The target is the Clp protease protein ClpS from Bacteroidales: MSNHYFDKPDKGSNLEEKKEKTHSLILYNDDHNEYDFVIECLIDICNHAKCQAEQCTLIAHHNGKCDVKKGDLKTLDEMRNDLIIKGLNAEIVNNN

The starting binder is an antibody Fv, with VH and VL each numbered sequentially: VH: QVQLQESGPGLVAPSQSLSITCTVSGFSLSRSTVNWVRQPPGKGLEWLGMIWGLGKTAYNSALKSRLSISKDNSKSQVFLKMNSLHTDDTARYYCARSKFMAIGYWGQGTTVTVSS VL: DIVLTQSPASLSASVGETVTITCRASGNIGIELAWYQQKQGKSPQLLVYYAIYLADGVPSRFSGSGSGTQYSLKINSLQPDDFGSYYCQHYWSTPYTFGGGTKLEIK

Co-folded model of the target and the binder:
């Protein structure tokens, strides 16, 4: 049984959004993909702003992996599959 | 080894269009970003635009109405087209591949002179 | 559009000296700044990316620093091969822009 910290944006009806953020999409570094292409994929598939995608790609490059998106399993599974089609390494983990 | 080589017309008359072809090798255009940069004689560098691996483009805002960047991944070629040339467009034109979002690999450049 | 202002525009220094070139951005560009060296008659070459990281093969006597709107390129123990022009460039948002350049001349 694991505890998780509650990450809360200071906006409206956040309870449904927080419940939907039970999973994380993890991007793993690999030697086969160009740095700029990883950034492009995060922008296009995961709806990152450019600087968010750059930060995540840099973290993955240095630390081996990065949590690139939190959300519900169905939404993240679609993103994971799209990333895999592009040749990237991604997995979904349960935050609970 | 990464290589980029520009091929252009050399001399072009004012009001005409410029077409430059960048032929690349040693990397995949479908997964790499290519920039275009120019340098007028004796002057500094000017970013013209870029094309991402998936094909999205961005342009220098002052030149956007006259510029078009496209590519053919199967031929390993990137194209720069510029319309309505002025003598101020005389420059050395570079194509260059990004690395870590900066411009890491440069072609030799090709000189284009706009003159009557 | 973000304007990058380099200073000085030109600089003369002796072999062995330490020089610093600055780049100031008209708006926040975080760490999205690169430095390039261009020797006479040659294509530019990447020296520094993300403000502080050296490109492959660049000697450790080069260093970049800064964030936000103020950036510096420092060259320790200046060598004859360091003669040329230096440009900063941001890639924070399109359009990307270059600074006006700094010409480094060896005395």
């Amino acid at each position: 049984m694991s505890n998780h910290y509650f990450d809360k944006p200071d906006k409206g009806s956040n309870l449904e959004e927080k419940k939907e953020k039970t999973h994380s999409l993890i991007l793993y570094n690999d030697d086969h993909n160009e740095y700029d292409f990883v950034i492009e994929c995060l922008i296009d598939i995961c709806n990152h702003a450019k600087c968010q995608a750059e930060q995540c790609t840099l973290i993955a490059h240095h630390n081996g992996k990065c949590d690139v998106k939190k959300g519900d399993l169905k939404t993240l599974d679609e993103m994971r599959n799209d990333l895999i089609i592009k040749g990237l390494n991604a997995e979904i983990v349960n935050n609970n | 080894q990464v290589q980029l080589q520009e091929s252009g017309p050399g001399l072009v008359a004012p009001s005409q269009s410029l077409s430059i072809t960048c032929t690349v090798s040693g990397f995949s255009l479908s997964r790499s970003t290519v920039n275009w940069v120019r340098q007028p004689p004796g002057k500094g560098l000017e970013w013209l635009g870029m094309i991402w691996g998936l094909g999205k483009t961005a342009y220098n805002s002052a030149l956007k109405s006259r510029l078009s960047i496209s590519k053919d991944n199967s031929k390993s070629q990137v194209f720069l087209k510029m319309n309505s040339l002025h003598t101020d467009d005389t420059a050395r034109y570079y194509c260059a591949r990004s690395k870590f979002m900066a411009i890491g690999y440069w072609g030799q450049g090709t000189t284009v002179t706009v003159s009557s | 559009d973000i304007v990058l202002t380099q200073s000085p525009a030109s600089l003369s220094a002796s072999v062995g000296e330490t020089v610093t070139i600055t780049c100031r951005a008209s708006g926040n560009i975080g760490i999205e700044l690169a430095w390039y060296q261009q020797k006479q008659g040659k294509s530019p070459q990447l020296l520094v990316y993300y403000a502080i990281y050296l490109a492959d093969g660049v000697p450790s006597r080069f260093s970049g620093s800064g964030s936000g709107t103020q950036y510096s390129l420092k060259i320790n123990s200046l060598q004859p091969d360091d003669f040329g022009s230096y440009y900063c460039q941001h890639y924070w948002s399109t359009p990307y822009t270059f600074g006006g350049g700094t010409k480094l001349e060896i005395k």

All structures and binding effects described here are computed predictions, not measurements.

The first trial changes VH leucine 54 to methionine, VH alanine 58 to glycine and VL tyrosine 53 to phenylalanine. VH Leu54 rests against target Phe37 and Glu40, VH Ala58 has no stable contact, and VL Tyr53 grazes target His62. Does the variant bind better or worse than the starting design?

Better: predicted binding improves, and it becomes the reference, the best design so far, on which new mutations are made. VH Met54 additionally reaches target Cys41, while VL Phe53 lies against target Leu58 and His62. Broader nonpolar contact probably helps, though no single mutation can be credited.

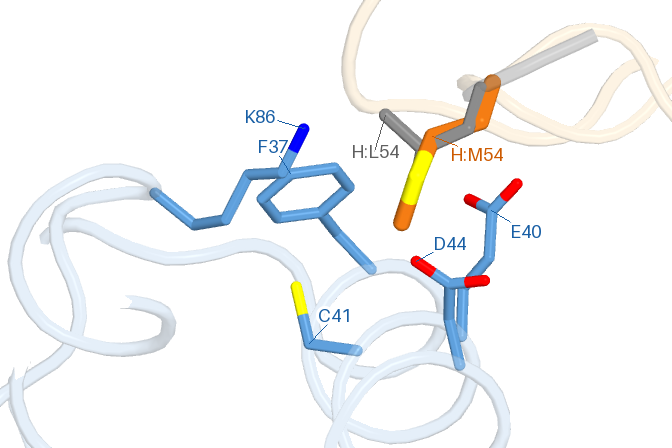
VH leucine 54 to methionine, with the old side chain gray, the new one orange, and target Phe37, Glu40 and Cys41 blue. The close-ups each come from a single predicted structure, whose polar contacts are dashed; the description keeps to bonds found in a majority of the models.

In the VH loops, Ser30 brushes target Phe37 and the Gly53 backbone hydrogen-bonds to target Glu40. VL Glu32 forms a salt bridge with target Lys50. Would changing VH serine 30 to threonine, VH glycine 53 to leucine and VL glutamate 32 to leucine be a gain or a loss?

A large predicted loss. No reliable complex emerges, so contacts cannot reveal the cause.

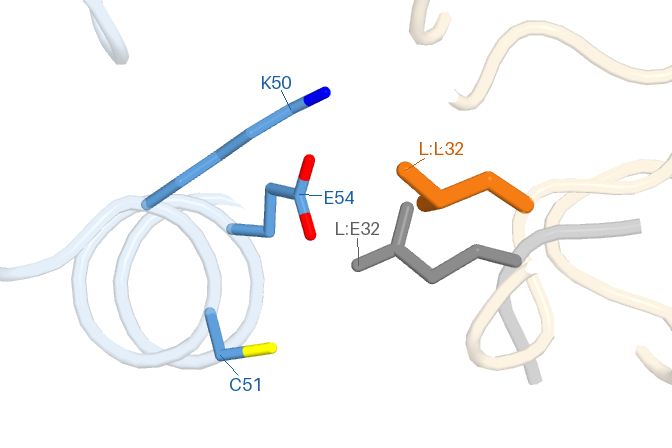
VL glutamate 32 to leucine, beside target Lys50, Cys51 and Glu54.

VH Ser98 skims target Asp36, VH Phe100 meets target Tyr35 and His61, and VL Tyr50 touches target Tyr35, Glu54 and Leu58. What is the effect of changing VH serine 98 to isoleucine, VH phenylalanine 100 to methionine and VL tyrosine 50 to arginine?

Strongly unfavourable, by prediction. VH Ile98 presses against target Asp36, but VH Met100 keeps only target Tyr35, and VL Arg50 scarcely reaches target Leu58. Losing two aromatic rings probably outweighs the added contact.

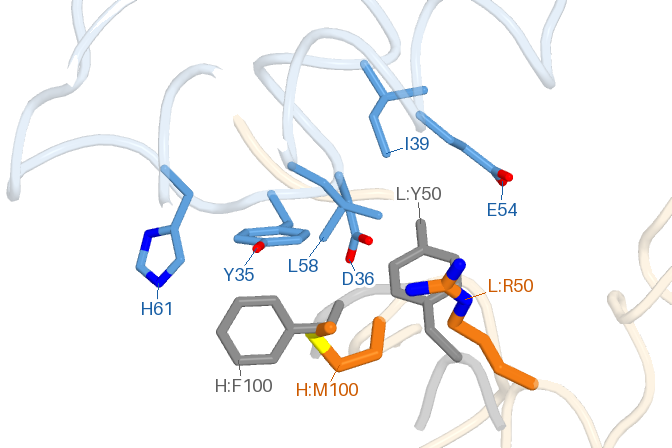
VL tyrosine 50 to arginine and VH phenylalanine 100 to methionine, with target Tyr35, Glu54, Leu58 and His61.

The next trial changes VH threonine 33 to arginine, VH arginine 97 to glycine and VL glutamate 32 to leucine. The threonine grazes target Asp36, while the two charged residues pair with target Glu34 and Lys50, respectively. Is binding impaired?

Yes, predicted binding is severely impaired, and the binder cannot be placed with confidence. Removing both salt bridges may contribute.

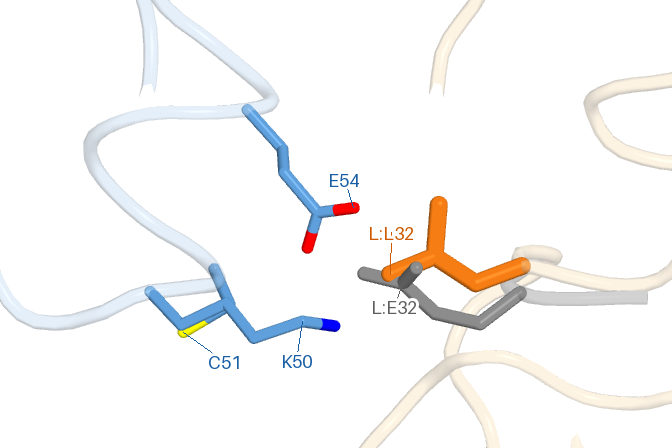
VL glutamate 32 to leucine, overlaid on the earlier pose near target Lys50 and Glu54.

VH Ser32 lightly touches target Glu34, and VH Phe100 sits against target Tyr35 and His61. Would changing VH serine 32 to threonine and VH phenylalanine 100 to leucine disrupt binding?

Yes, modelled binding weakens. VH Thr32 behaves like the serine. VH Leu100 keeps target Tyr35 and makes a backbone hydrogen bond to target Asp36, but misses target His61, suggesting that leucine covers this surface less well than a ring.

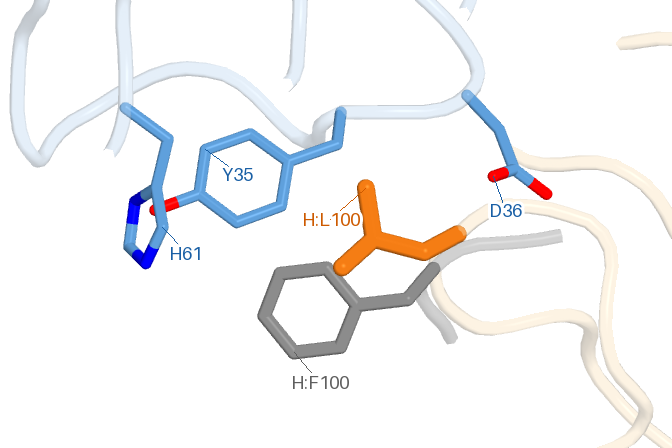
VH phenylalanine 100 to leucine, with target Tyr35, Asp36 and His61.

Now consider VL glutamate 32 to serine with VL alanine 55 to leucine. The glutamate, in CDR-L1, pairs with target Lys50 and lies near target Glu54; the alanine has no lasting contact. Is this a better binder than the reference?

Yes, it is predicted to be better, and both mutations carry forward. VL Ser32 just brushes target Glu54, VL Leu55 makes no steady contact, and VH Thr33 gains a hydrogen bond to target Asp36. Relieving repulsion between the glutamates may be worth more than the lost salt bridge.

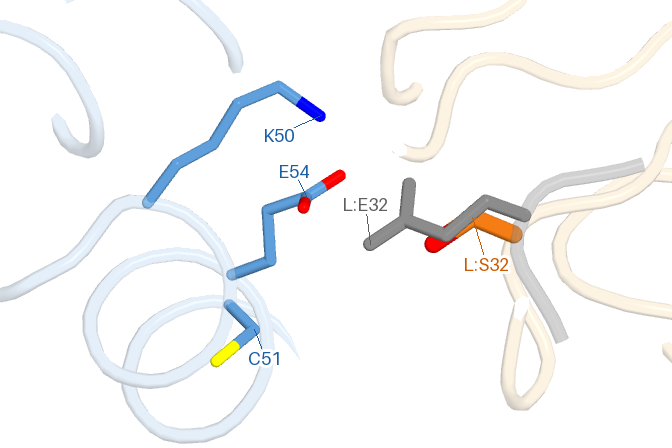
VL glutamate 32 to serine, beside target Lys50, Cys51 and Glu54.

VL Tyr50 now hydrogen-bonds to target Tyr35 and Glu54, and the VL Tyr91 backbone to target Lys50. Is binding better or worse after changing VL tyrosine 50 to phenylalanine and VL tyrosine 91 to arginine?

Much worse, in the prediction. VL Arg91 retains the backbone bond. VL Phe50 still touches target Glu54 and Leu58 but, lacking a hydroxyl, loses the hydrogen bonds. That may explain the drop, as may a new positive charge near target Lys50.

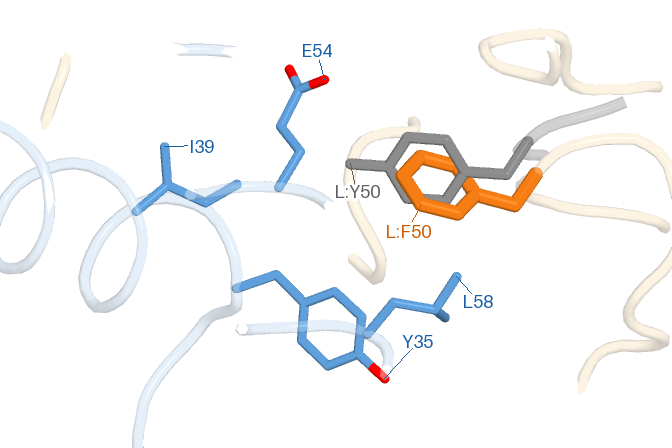
VL tyrosine 50 to phenylalanine, with target Tyr35, Glu54 and Leu58.

VH Gly53, in CDR-H2, holds target Glu40 through its backbone, and framework residue VL Tyr49 grazes target His62. Would changing VH glycine 53 to isoleucine and VL tyrosine 49 to isoleucine be a gain or a loss?

A large computed loss. VH Ile53 keeps the bond and adds contact with target Phe37, while VL Ile49 loses touch. VH Thr33 and VH Trp52 let go of target Asp36, so the added bulk may displace its neighbours.

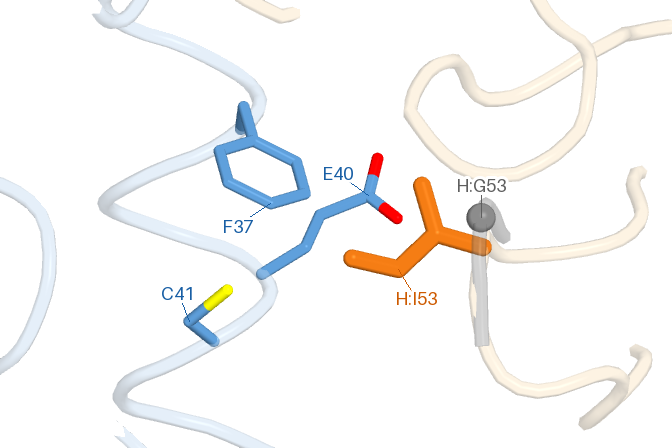
VH glycine 53 to isoleucine near target Phe37 and Glu40, with the old binder overlaid on the new pose.

VH Phe100 and VL Tyr50 both lean on target Tyr35. How would you characterise the effect of changing VH phenylalanine 100 to methionine and VL tyrosine 50 to proline?

Very unfavourable: expected binding suffers, and no dependable structure results. Both rings are gone, and proline may also distort CDR-L2.

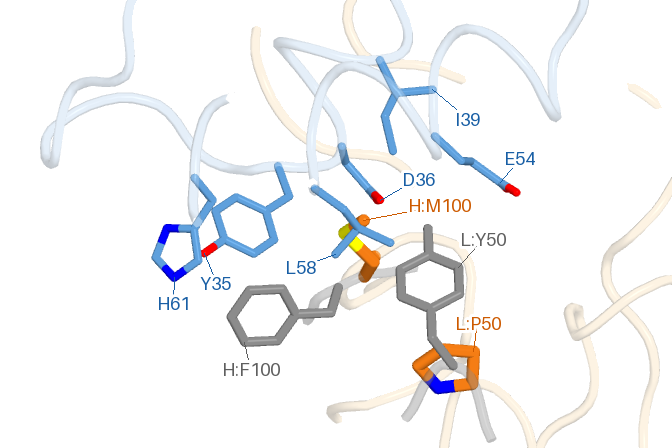
VH phenylalanine 100 to methionine and VL tyrosine 50 to proline, with target Tyr35, Glu54 and His61.

Another trial changes VH arginine 31 to leucine and VH phenylalanine 100 to tryptophan. The arginine touches target Phe37 and hydrogen-bonds to target Asn33 and the Lys86 backbone; the phenylalanine contacts target Tyr35 and His61. Is binding impaired?

No, predicted binding is about the same, and the reference stays. VH Trp100 extends to target Thr57 and Leu58, whereas VH Leu31 keeps only target Phe37. A gain and a loss may cancel, or both may be small.

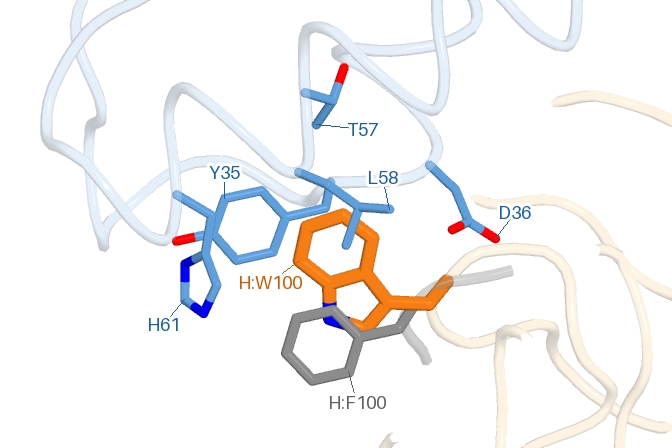
VH phenylalanine 100 to tryptophan, with target Tyr35, Thr57, Leu58 and His61.

VH Gly53, VH Arg97 and VL Tyr50 make polar contacts with target Glu40, Glu34 and Glu54, respectively. Would changing VH glycine 53 to arginine, VH arginine 97 to lysine and VL tyrosine 50 to tryptophan disrupt binding?

Yes, predicted binding falls sharply. The complex is too uncertain to interpret, although crowding by the two enlarged side chains is plausible.

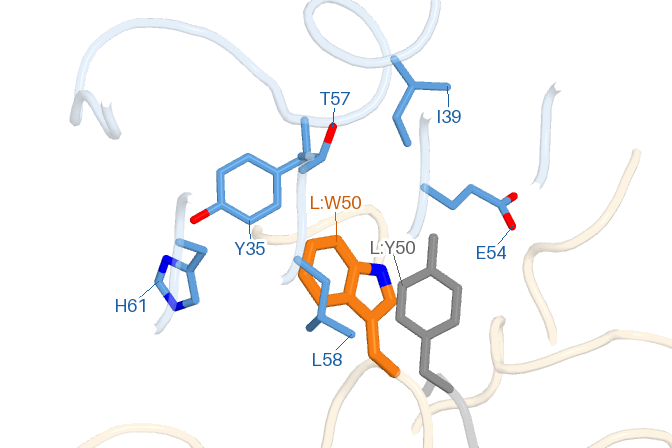
VL tyrosine 50 to tryptophan, near target Tyr35, Glu54 and Leu58.

Suppose we change VH arginine 97 to leucine and VL tyrosine 49 to aspartate. The arginine forms a salt bridge with target Glu34, and the tyrosine skims target His62. Is binding better or worse?

Far worse by prediction, with no trustworthy binding arrangement. Removing a positive charge and adding a negative one probably suits this acidic site poorly.

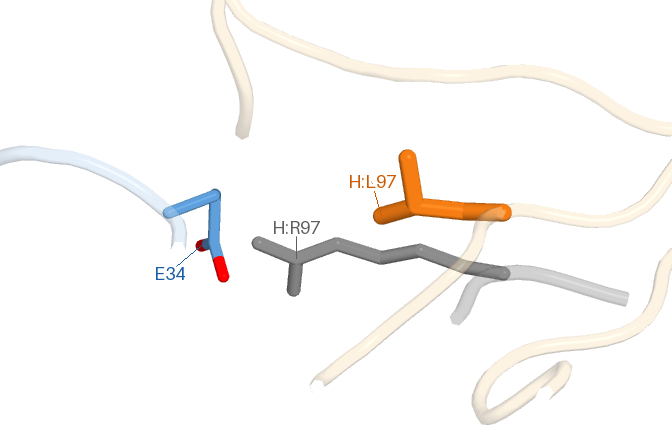
VH arginine 97 to leucine, with target Glu34.

VH Thr33 hydrogen-bonds to target Asp36, which VH Lys99 touches lightly. Would changing VH threonine 33 to isoleucine and VH lysine 99 to glutamate be a gain or a loss?

A predicted gain, making this the new reference. VH Ile33 rests against target Asp36 without the hydrogen bond, and VH Glu99 stays peripheral. VH Trp52 trades target Asp36 and Ile39 for Ile43, and VH Met54 reaches target Asp44. The loops may settle more snugly, but the contacts do not clearly explain the gain.

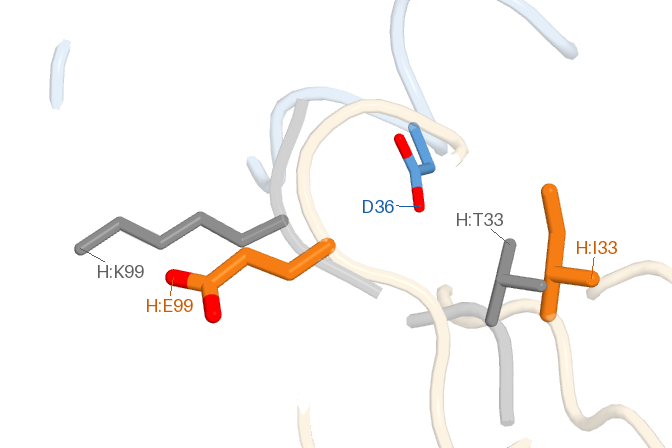
VH threonine 33 to isoleucine and VH lysine 99 to glutamate, with target Asp36.

VH Phe100 now touches target Tyr35 and makes a backbone hydrogen bond to target Asp36, while VL Trp92 lies against target Cys51. What is the effect of changing VH phenylalanine 100 to proline and VL tryptophan 92 to phenylalanine?

Highly unfavourable for modelled binding, with no reliable placement. Proline has neither an aromatic ring nor a backbone NH, so it could undo both interactions at VH position 100.

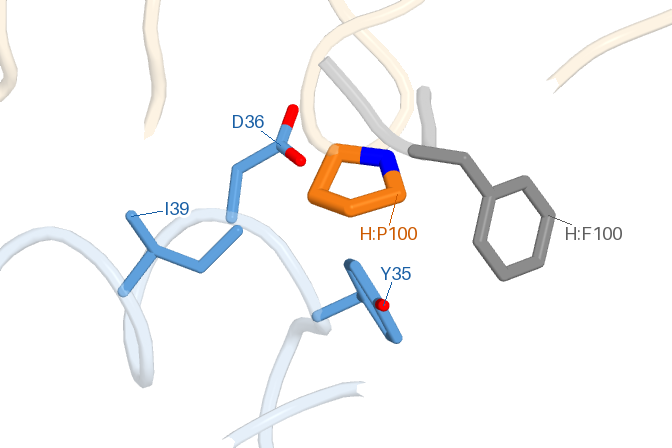
VH phenylalanine 100 to proline, overlaid on the earlier pose near target Tyr35 and Asp36.

VH Arg31 now forms a salt bridge with target Glu34, and the backbones of VH Gly53 and VH Met54 bond to target Glu40. Is binding impaired by changing VH arginine 31 to isoleucine, VH glycine 53 to tyrosine and VH methionine 54 to aspartate?

Yes, greatly, according to the prediction, which yields no convincing complex. The lost salt bridge, added bulk and an acid beside target Glu40 are all possible causes.

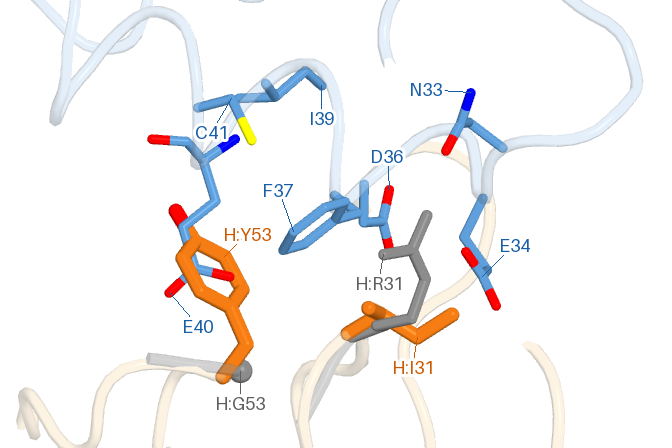
VH arginine 31 to isoleucine and VH glycine 53 to tyrosine, overlaid on the earlier pose near target Glu34, Phe37 and Glu40.

Take VH glycine 53 to histidine with VL tryptophan 92 to glutamine, replacing residues that contact target Glu40 and Cys51, respectively. Is this a better binder than the reference?

No, it is predicted to be much poorer. VH His53 adds hydrogen bonds to target Glu40 and the Phe37 backbone, and VL Gln92 exchanges target Cys51 for a backbone bond to target Lys50. However, VH Arg31 loses its salt bridge and VH Met54 leaves target Phe37. The new contacts seem to come at the expense of existing ones.

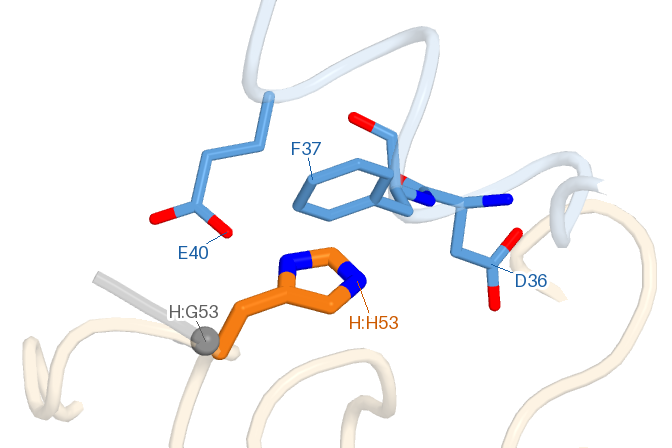
VH glycine 53 to histidine, with target Asp36, Phe37 and Glu40.

The best design overall carries VH Ile33, Met54, Gly58 and Glu99 with VL Ser32, Phe53 and Leu55, and is predicted to bind far better than the start, with a confidently modelled interface: VH: QVQLQESGPGLVAPSQSLSITCTVSGFSLSRSIVNWVRQPPGKGLEWLGMIWGMGKTGYNSALKSRLSISKDNSKSQVFLKMNSLHTDDTARYYCARSEFMAIGYWGQGTTVTVSS VL: DIVLTQSPASLSASVGETVTITCRASGNIGISLAWYQQKQGKSPQLLVYYAIFLLDGVPSRFSGSGSGTQYSLKINSLQPDDFGSYYCQHYWSTPYTFGGGTKLEIK

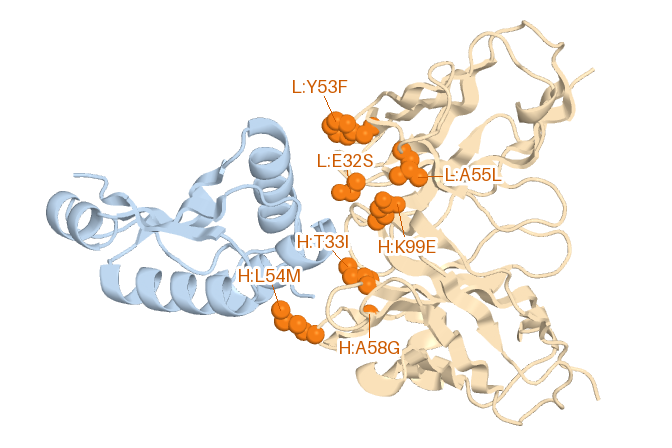
The final complex, with the target pale blue, the binder pale orange and the mutated side chains as orange spheres.

Against this target, the predictions favour hydrogen bonds to its acidic residues, surrounded by nonpolar contact. The backbones of VH Gly53 and Met54 hold target Glu40, and those of VH Phe100 and Met101 hold target Asp36. VH position 100 appears to need an aromatic ring against target Tyr35, and VL position 50 a tyrosine that can bond to target Glu54. Large hydrophobic side chains complete the surface: VH Trp52 on target Ile43, VH Met54 on target Phe37 and Cys41, VL Phe53 on target Leu58 and His62, and VL Trp92 on target Cys51. Arginine suits the region around target Glu34, and a small neutral residue seems to suit VL position 32.

The predictions argue against enlarging VH Gly53, replacing VL Tyr50 or VH Arg97, or removing the aromatic ring at VH position 100. Each of those changes comes with other mutations, so this advice rests on recurring patterns rather than isolated tests.